Recognition of a bacterial dehydratase by a nanobody

A protein surface that mixes charged side chains with small hydrophobic groups and exposed backbone poses a chemical problem: a partner must replace the water around polar atoms while fitting the nonpolar ones beside them. Here that surface belonged to a dehydratase from Alphaproteobacteria, and the partner was a nanobody. All structures were models, and every gain, loss or preservation of binding was assessed by computation, not experiment.

Target: MAGLWFEEFVVGQRFAHEVRRTVTDMDNMLFSSLTYNPAALHIDHAYAATTEFGRPLMNSIFTLGLVIGLSVQDTTFGTTVANLGMTDTTFPKPVFAGDTIRAETIVKELRASKSRAGQGIVTFEHVGLNQRDEIVCRTTRAALMMAKPA

Starting nanobody: QVQLQESGGGLVQAGGSLRLSCTVSGRTLGGSPLGWFRQAAGKGREFVAAMKWSGSRTYHTDSVKGRFTISKDSAKNTMYLQMNSLKPEDTAVYYCAHQYLSDDDDDGKYKLNWGQGTQVTVSS

Folding the sequences together gives this model.
Amino acid sequence: MAGLWFEEFVVGQRFAHEVRRTVTDMDNMLFSSLTYNPAALHIDHAYAATTEFGRPLMNSIFTLGLVIGLSVQDTTFGTTVANLGMTDTTFPKPVFAGDTIRAETIVKELRASKSRAGQGIVTFEHVGLNQRDEIVCRTTRAALMMAKPA
Amino acid sequence: QVQLQESGGGLVQAGGSLRLSCTVSGRTLGGSPLGWFRQAAGKGREFVAAMKWSGSRTYHTDSVKGRFTISKDSAKNTMYLQMNSLKPEDTAVYYCAHQYLSDDDDDGKYKLNWGQGTQVTVSS
């Protein structure tokens, strides 16, 4: 498992990332606190019990970060210049503590940098799935990727 | 532009093997990647495997790892896909593809050039 240099990506390349991770109430409490999100839906279990879900909903930004993180070992580990942005981010299904998340990635586009010899922008589509193979997160992410060292 | 012609498709029983060929002609390939995609009836094209023409590093989609092997013969300008332990789910039109930097687009976008495809049918 190692990141790819820009020149090693192929348009349409698909990854089914091996690492999976179960999410917990601690993740929800810790992440929401670290990011100063006081929404009772995530951190107040008494309130969450009164909602249509009946339990705390996982912070969607945590889920997004996890899905991208699960892709790192196969794609960008040690080979990223910078994350450039995300678009078209959706959360089709809720995530709760006890769910196990995996990720898949498709290389949607490659664009060579004119000013950074051998570098370029890789456009990824990341999909997070739960243990029932339901999509819980989808995002499009652009990253500036390094050239292979000489 | 390079031109791509697939061959070697056909009908085979489950558990059988086929070798697809992609003959490359036209101007020099350089180090550009070549690959195989497949399209089952009613579905989009899906990545199968790829390699750089000027290297040995190869990539395979998970569903074919251990069963399919991409390779090349530079003297014959031919890329191969050896398909072993074939399953009915492997039934598809298989396309050879070449990744190139478009002349029509100054923003540096890579595109795929496609062959005409070859049918692989795996009977149960």
């Amino acid at each position: 498992m190692a990141g790819l240099w820009f020149e090693e990506f192929v348009v349409g390349q698909r990854f089914a990332h091996e690492v999976r991770r179960t999410v917990t109430d601690m993740d929800n409490m810790l992440f929401s606190s670290l990011t100063y999100n006081p929404a009772a839906l995530h951190i107040d279990h008494a309130y969450a019990a009164t909602t249509e879900f009946g339990r705390p909903l996982m912070n969607s930004i945590f889920t997004l970060g996890l899905v991208i993180g699960l892709s790192v070992q196969d794609t960008t580990f040690g080979t990223t210049v910078a994350n450039l942005g995300m678009t078209d981010t959706t959360f089709p299904k809720p995530v709760f503590a006890g769910d196990t998340i995996r990720a898949e990635t498709i290389v949607k586009e490659l664009r060579a940098s004119k000013s950074r010899a051998g570098q370029g922008i890789v456009t990824f589509e990341h999909v997070g799935l739960n243990q029932r193979d339901e999509i819980v997160c989808r995002t499009t992410r652009a990253a500036l990727m390094m050239a292979k060292p000489a | 532009q390079v031109q791509l012609q697939e061959s070697g498709g056909g009908l085979v029983q489950a558990g059988g093997s086929l070798r697809l060929s992609c003959t490359v002609s036209g101007r020099t390939l350089g180090g550009s990647p070549l690959g195989w995609f497949r399209q089952a009836a009613g579905k989009g094209r899906e990545f199968v495997a790829a390699m750089k023409w000027s290297g040995s590093r190869t990539y395979h989609t998970d569903s074919v790892k251990g069963r399919f092997t991409i390779s090349k013969d530079s003297a014959k300008n031919t890329m191969y896909l050896q398909m072993n332990s074939l399953k009915p789910e492997d039934t598809a039109v298989y396309y050879c593809a070449h990744q190139y930097l478009s002349d029509d687009d100054d923003d540096g976008k890579y595109k795929l050039n496609w062959g005409q495809g070859t049918q692989v049918t795996v009977s149960s």

Numbering runs sequentially along each chain rather than by an antibody scheme. The site spanned the target's helical residues F6 to E8 and its strand segments V10 to R14 and E109 to A112. The nanobody met it with all three CDRs and with framework residues, including F37 and F47. Each mutant was built from and compared with the baseline, the best design so far.

The nanobody mutant A50L/Y59T/G108P ranked worse and had no reliable pose. In the baseline, A50 had grazed target V10, Y59 had rested on target L4, and G108 had shared a backbone hydrogen bond with target A112. Proline restricts the backbone and lacks an amide hydrogen, so it may have disturbed that bond, although the other mutations could also be responsible.

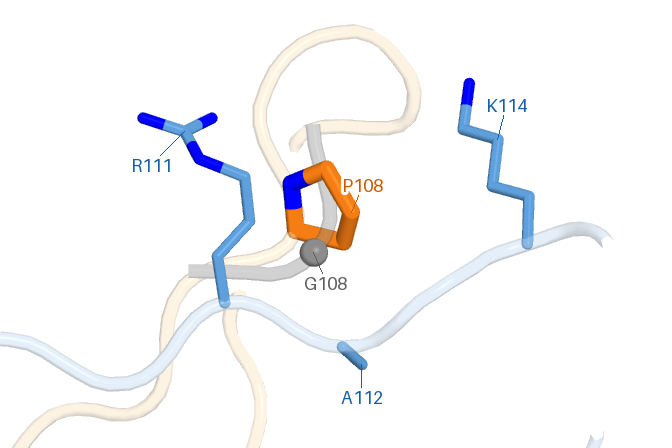
G108P near target R111, A112 and K114, with the old side chain in gray, the new one in orange and target residues in blue. In every panel, a dashed line is a polar contact in that particular model; the text goes by what most predictions agree on, which may be fewer bonds.

With G108N/Y110Q/L112P, the modelled interaction became far weaker, and the nanobody could not be placed with confidence. Its Y110 had lain against target F6, L110 and A112 while pairing backbones with L110, and its L112 had covered target V11. Losing the aromatic ring and the leucine together plausibly removed much of CDR3's hydrophobic contact.

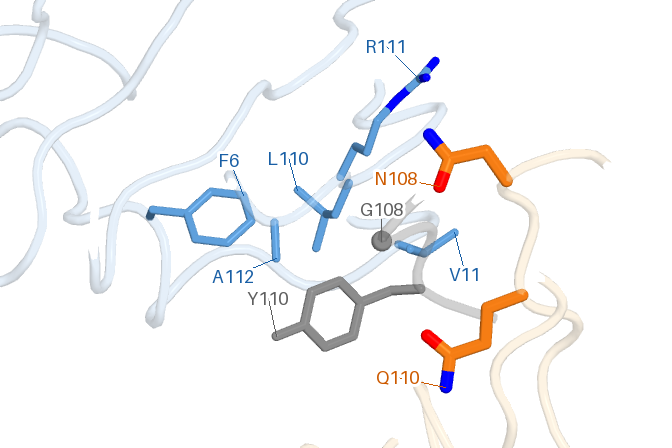
Y110Q and G108N, laid onto the baseline pose, near target F6, L110 and A112.

R57I/D107G ranked about the same, and the baseline was retained. The nanobody's R57 had formed a salt bridge with target E8, which isoleucine only brushed. Meanwhile, G107 and D106 gained backbone hydrogen bonds to target R111, and Y59 bonded to the backbone of target E8 and met V10. These gains may have offset the lost ion pair.

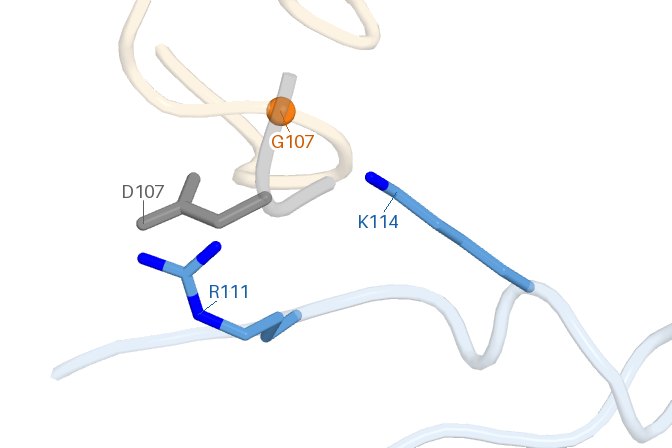
D107G near target R111 and K114.

A50M/D107Q/Y110V weakened the modelled interaction and left the pose uncertain. The nanobody's A50 and D107 had made only glancing contacts, so Y110 had the most to lose. Valine is hydrophobic but probably too short to span target F6, L110 and A112, although its effect was not isolated.

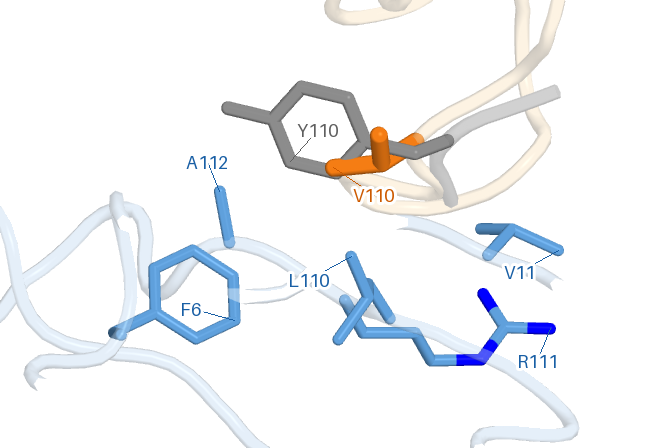
Y110V near target F6, L110 and A112.

Q99R/K109E ranked far worse, with no dependable pose. The nanobody's Q99 had hydrogen-bonded to the backbone of target F9 and V11, and its K109 had formed a salt bridge with target E109. The mutant thus replaced a compact amide with a long cation and turned a complementary charge into a like one.

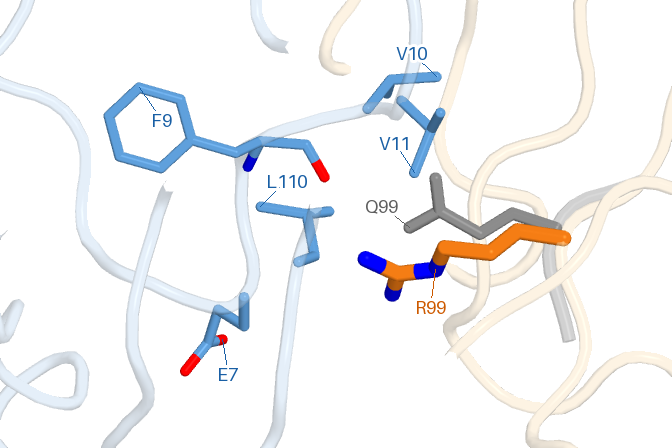
Q99R, laid onto the baseline pose, near target F9, V10 and V11.

K52L/L101R/K109R strengthened the modelled interaction and became the baseline. In the nanobody, position 52 traded a salt bridge with target E7 for packing against E8. R101 reached target A112, where leucine had made no steady contact, and R109 preserved the salt bridge to target E109. An exposed ion pair often repays little of its desolvation cost, so the trade may have been favorable, but no single mutation could be credited.

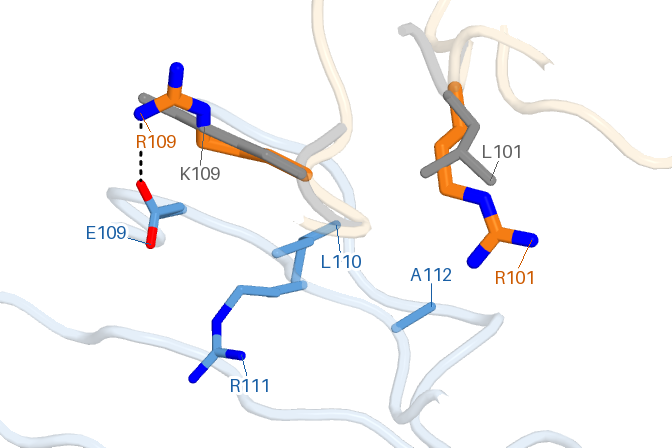
K109R and L101R near target E109, R111 and A112.

G31S/D106S ranked better and was carried forward. The nanobody's position 31 had no steady target contact in either form, and position 106 kept its backbone hydrogen bond to target K114. The contacts did not explain the gain.

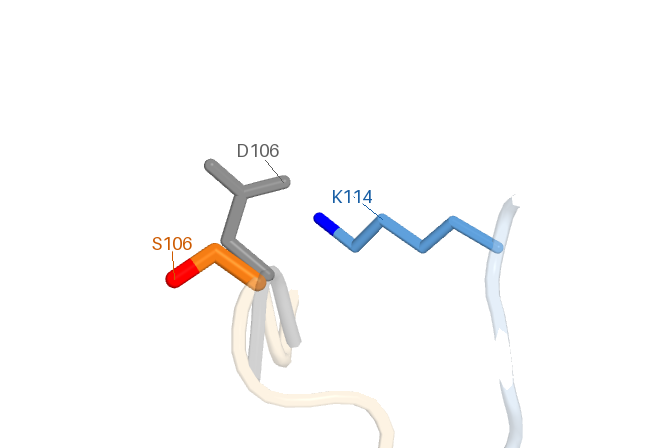
D106S near target K114.

For L52H/S106Y/G108Y, the modelled interaction was far weaker and no trustworthy pose emerged. The nanobody's L52 had leaned on target E8, while S106 and G108 had bonded through their backbones to target K114 and A112. Bulky rings may have crowded this close approach of the chains.

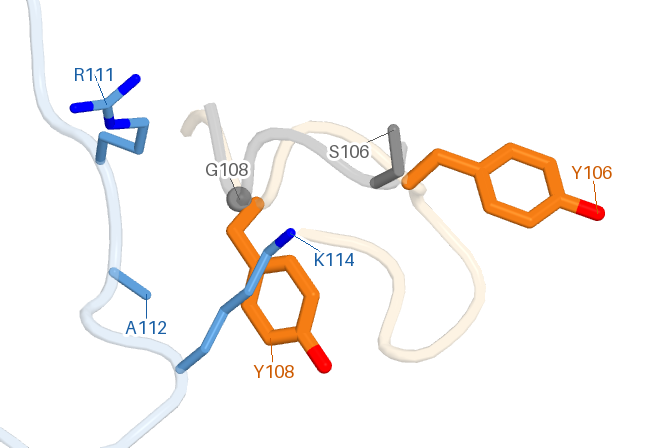
G108Y and S106Y near target R111, A112 and K114.

Y59F/D107Y/L112R ranked far worse and also lacked a reliable pose. The nanobody's Y59 had touched target L4, V10 and Q13 and bonded to the backbone of E8, and phenylalanine has no hydroxyl for such a bond. Arginine also put a charge where leucine had met target V11. Either could have been costly, as could the added bulk at the lightly engaged position 107.

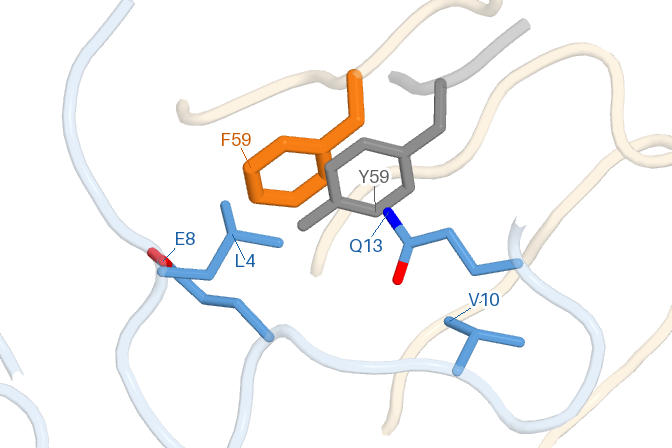
Y59F near target L4, E8, V10 and Q13.

S102D left the modelled interaction essentially unchanged and was not kept. Neither side chain made steady contact with the target, consistent with a position outside the interface.

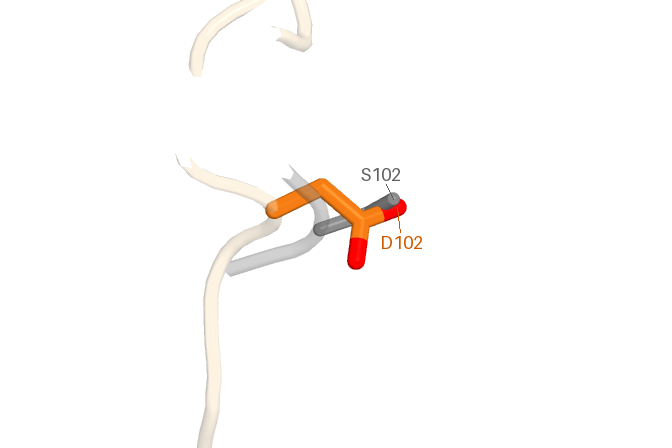
S102D, with no target residue close enough to be drawn.

Q99L/S106G/L112W made the modelled interaction far weaker, and its placement was uncertain. Leucine could not reproduce glutamine's hydrogen bonds to the backbone of target F9 and V11. Tryptophan may also have been too large beside V11, and glycine may have loosened the loop that bonded to target K114.

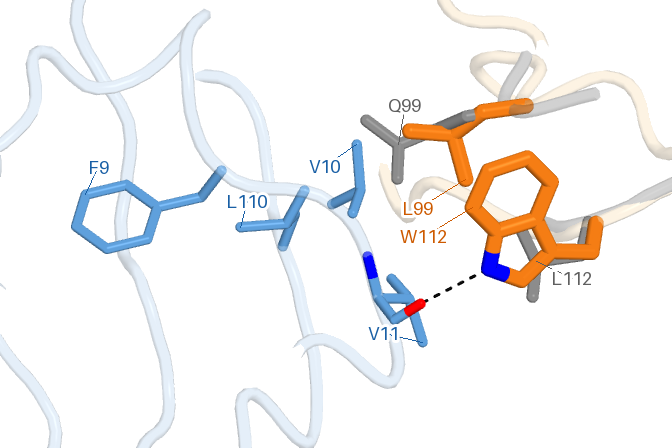
Q99L and L112W near target F9, V10 and V11.

S106F/L112F ranked worse. The nanobody's F106 kept the backbone bond to target K114, F112 touched target V10 as well as V11, and R109 gained contact with target R111. However, framework F37 lost its packing on target G12, suggesting that the added bulk shifted the fit.

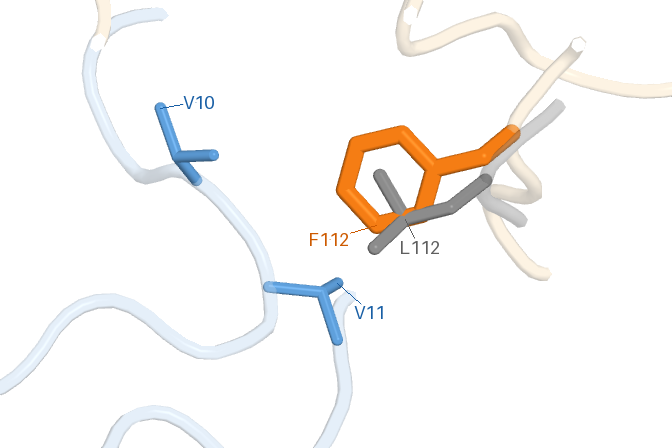
L112F near target V10 and V11.

With Y59V/G108I, the modelled interaction was far weaker. Valine merely brushed target Q13, giving up the tyrosine's broad packing and hydrogen bond. The nanobody's I108 kept the backbone bond to target A112 and added packing on A112 and K114, but R101 lost A112, and the bond to K114 passed from S106 to D105. A side chain could therefore fit at 108, apparently with some rearrangement, and the missing tyrosine was a likely contributor to the decline.

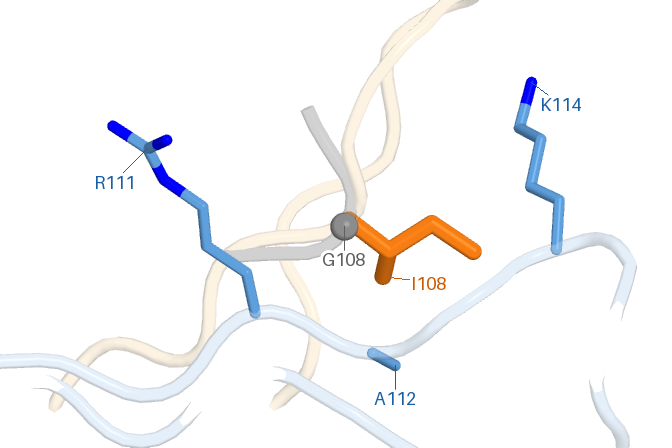
G108I near target R111, A112 and K114.

S54D ranked better and became the baseline. This CDR2 position had no steady target contact before or after, so the contacts offered no explanation. An effect on loop shape or overall charge was possible.

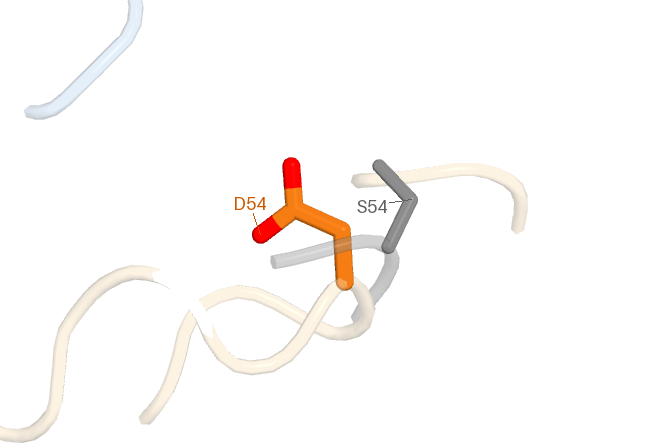
S54D, with no target residue close enough to be drawn.

S32I/Q99R ranked far worse. The nanobody's position 32 remained out of steady contact. R99 bonded to the backbone of target F6 and F9 instead of F9 and V11, and lay against F6, E7 and L110. Although new contacts appeared elsewhere, R57 lost its salt bridge to target E8 and A50 lost target V10. The longer side chain probably pushed the partners into a poorer arrangement.

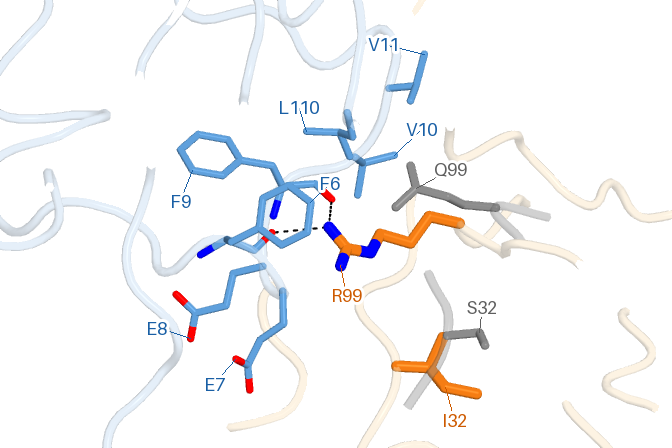
Q99R and S32I, with target F6, E7, F9 and V11 among the residues drawn.

L52R weakened the modelled interaction. Arginine replaced leucine's packing on target E8 with hydrogen bonds to the backbone of E7 and F9, forming no salt bridge. The nanobody's F47, A50 and Y59 lost target R14, V10 and L4 respectively, while F47 gained V10 and D62 bonded to the backbone of A16. The new polar contacts seemed to come at the expense of the surrounding fit.

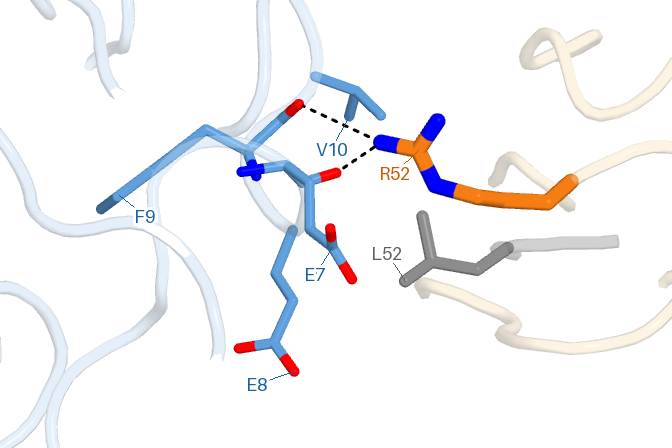
L52R near target E7, E8 and F9.

G30D/R109E ranked worse. The nanobody's position 30 made no steady contact either way. Its new E109 formed a salt bridge with target R111 but sat close to the like-charged target E109, formerly arginine's partner. Repulsion plausibly outweighed the new pairing.

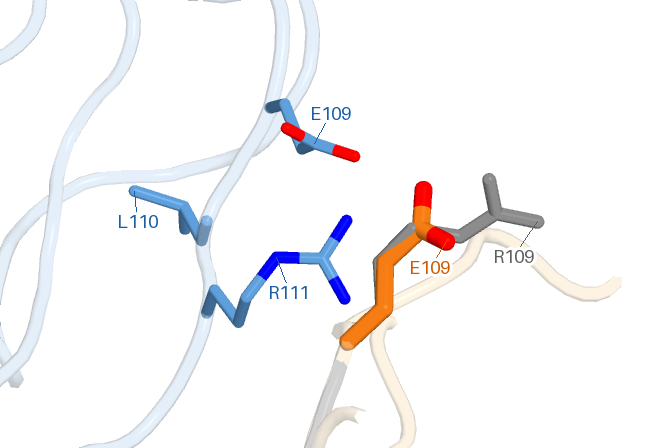
R109E near target E109, L110 and R111.

The best design overall carried G31S/K52L/S54D/L101R/D106S/K109R. It ranked far better than the starting nanobody, and its interface was predicted with confidence.

Final nanobody: QVQLQESGGGLVQAGGSLRLSCTVSGRTLGSSPLGWFRQAAGKGREFVAAMLWDGSRTYHTDSVKGRFTISKDSAKNTMYLQMNSLKPEDTAVYYCAHQYRSDDDSDGRYKLNWGQGTQVTVSS

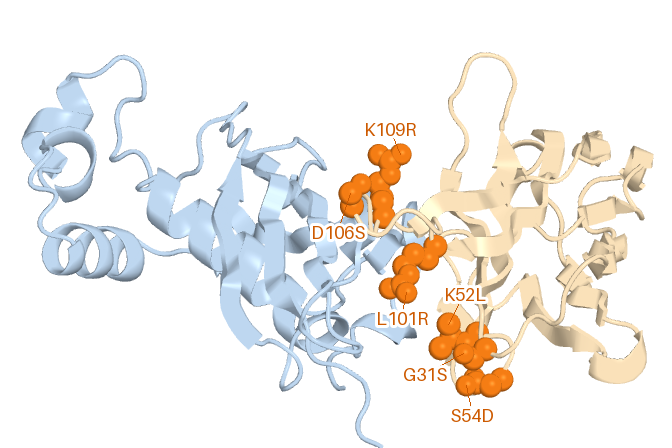
The final complex, with the target in pale blue, the nanobody in pale orange and side chains that differ from the start as orange spheres.

For this target, the predictions favored a binder that satisfies exposed backbone while covering the nonpolar groups beside it. In the nanobody, that meant a compact amide at 99 for the backbone of target F9 and V11, tyrosine at 59 for L4, V10, Q13 and the backbone of E8, and an aromatic ring at 110 for F6, L110 and A112. Leucines at 52 and 112 suited target E8 and V11, and a cation at 109 complemented target E109. Glycine at 108 allowed backbone pairing with target A112, while F37 and F47 covered target G12. The salt bridge from R57 appeared more negotiable.

The predictions disfavored arginine at 52 or 99, an acid at 109, smaller residues at 59 or 110, and added bulk at 106, 108 or 112. Only the case against arginine at 52 rested on a single mutation, so the rest is less certain. Throughout, extra contacts were of little predicted value when they displaced those already in place.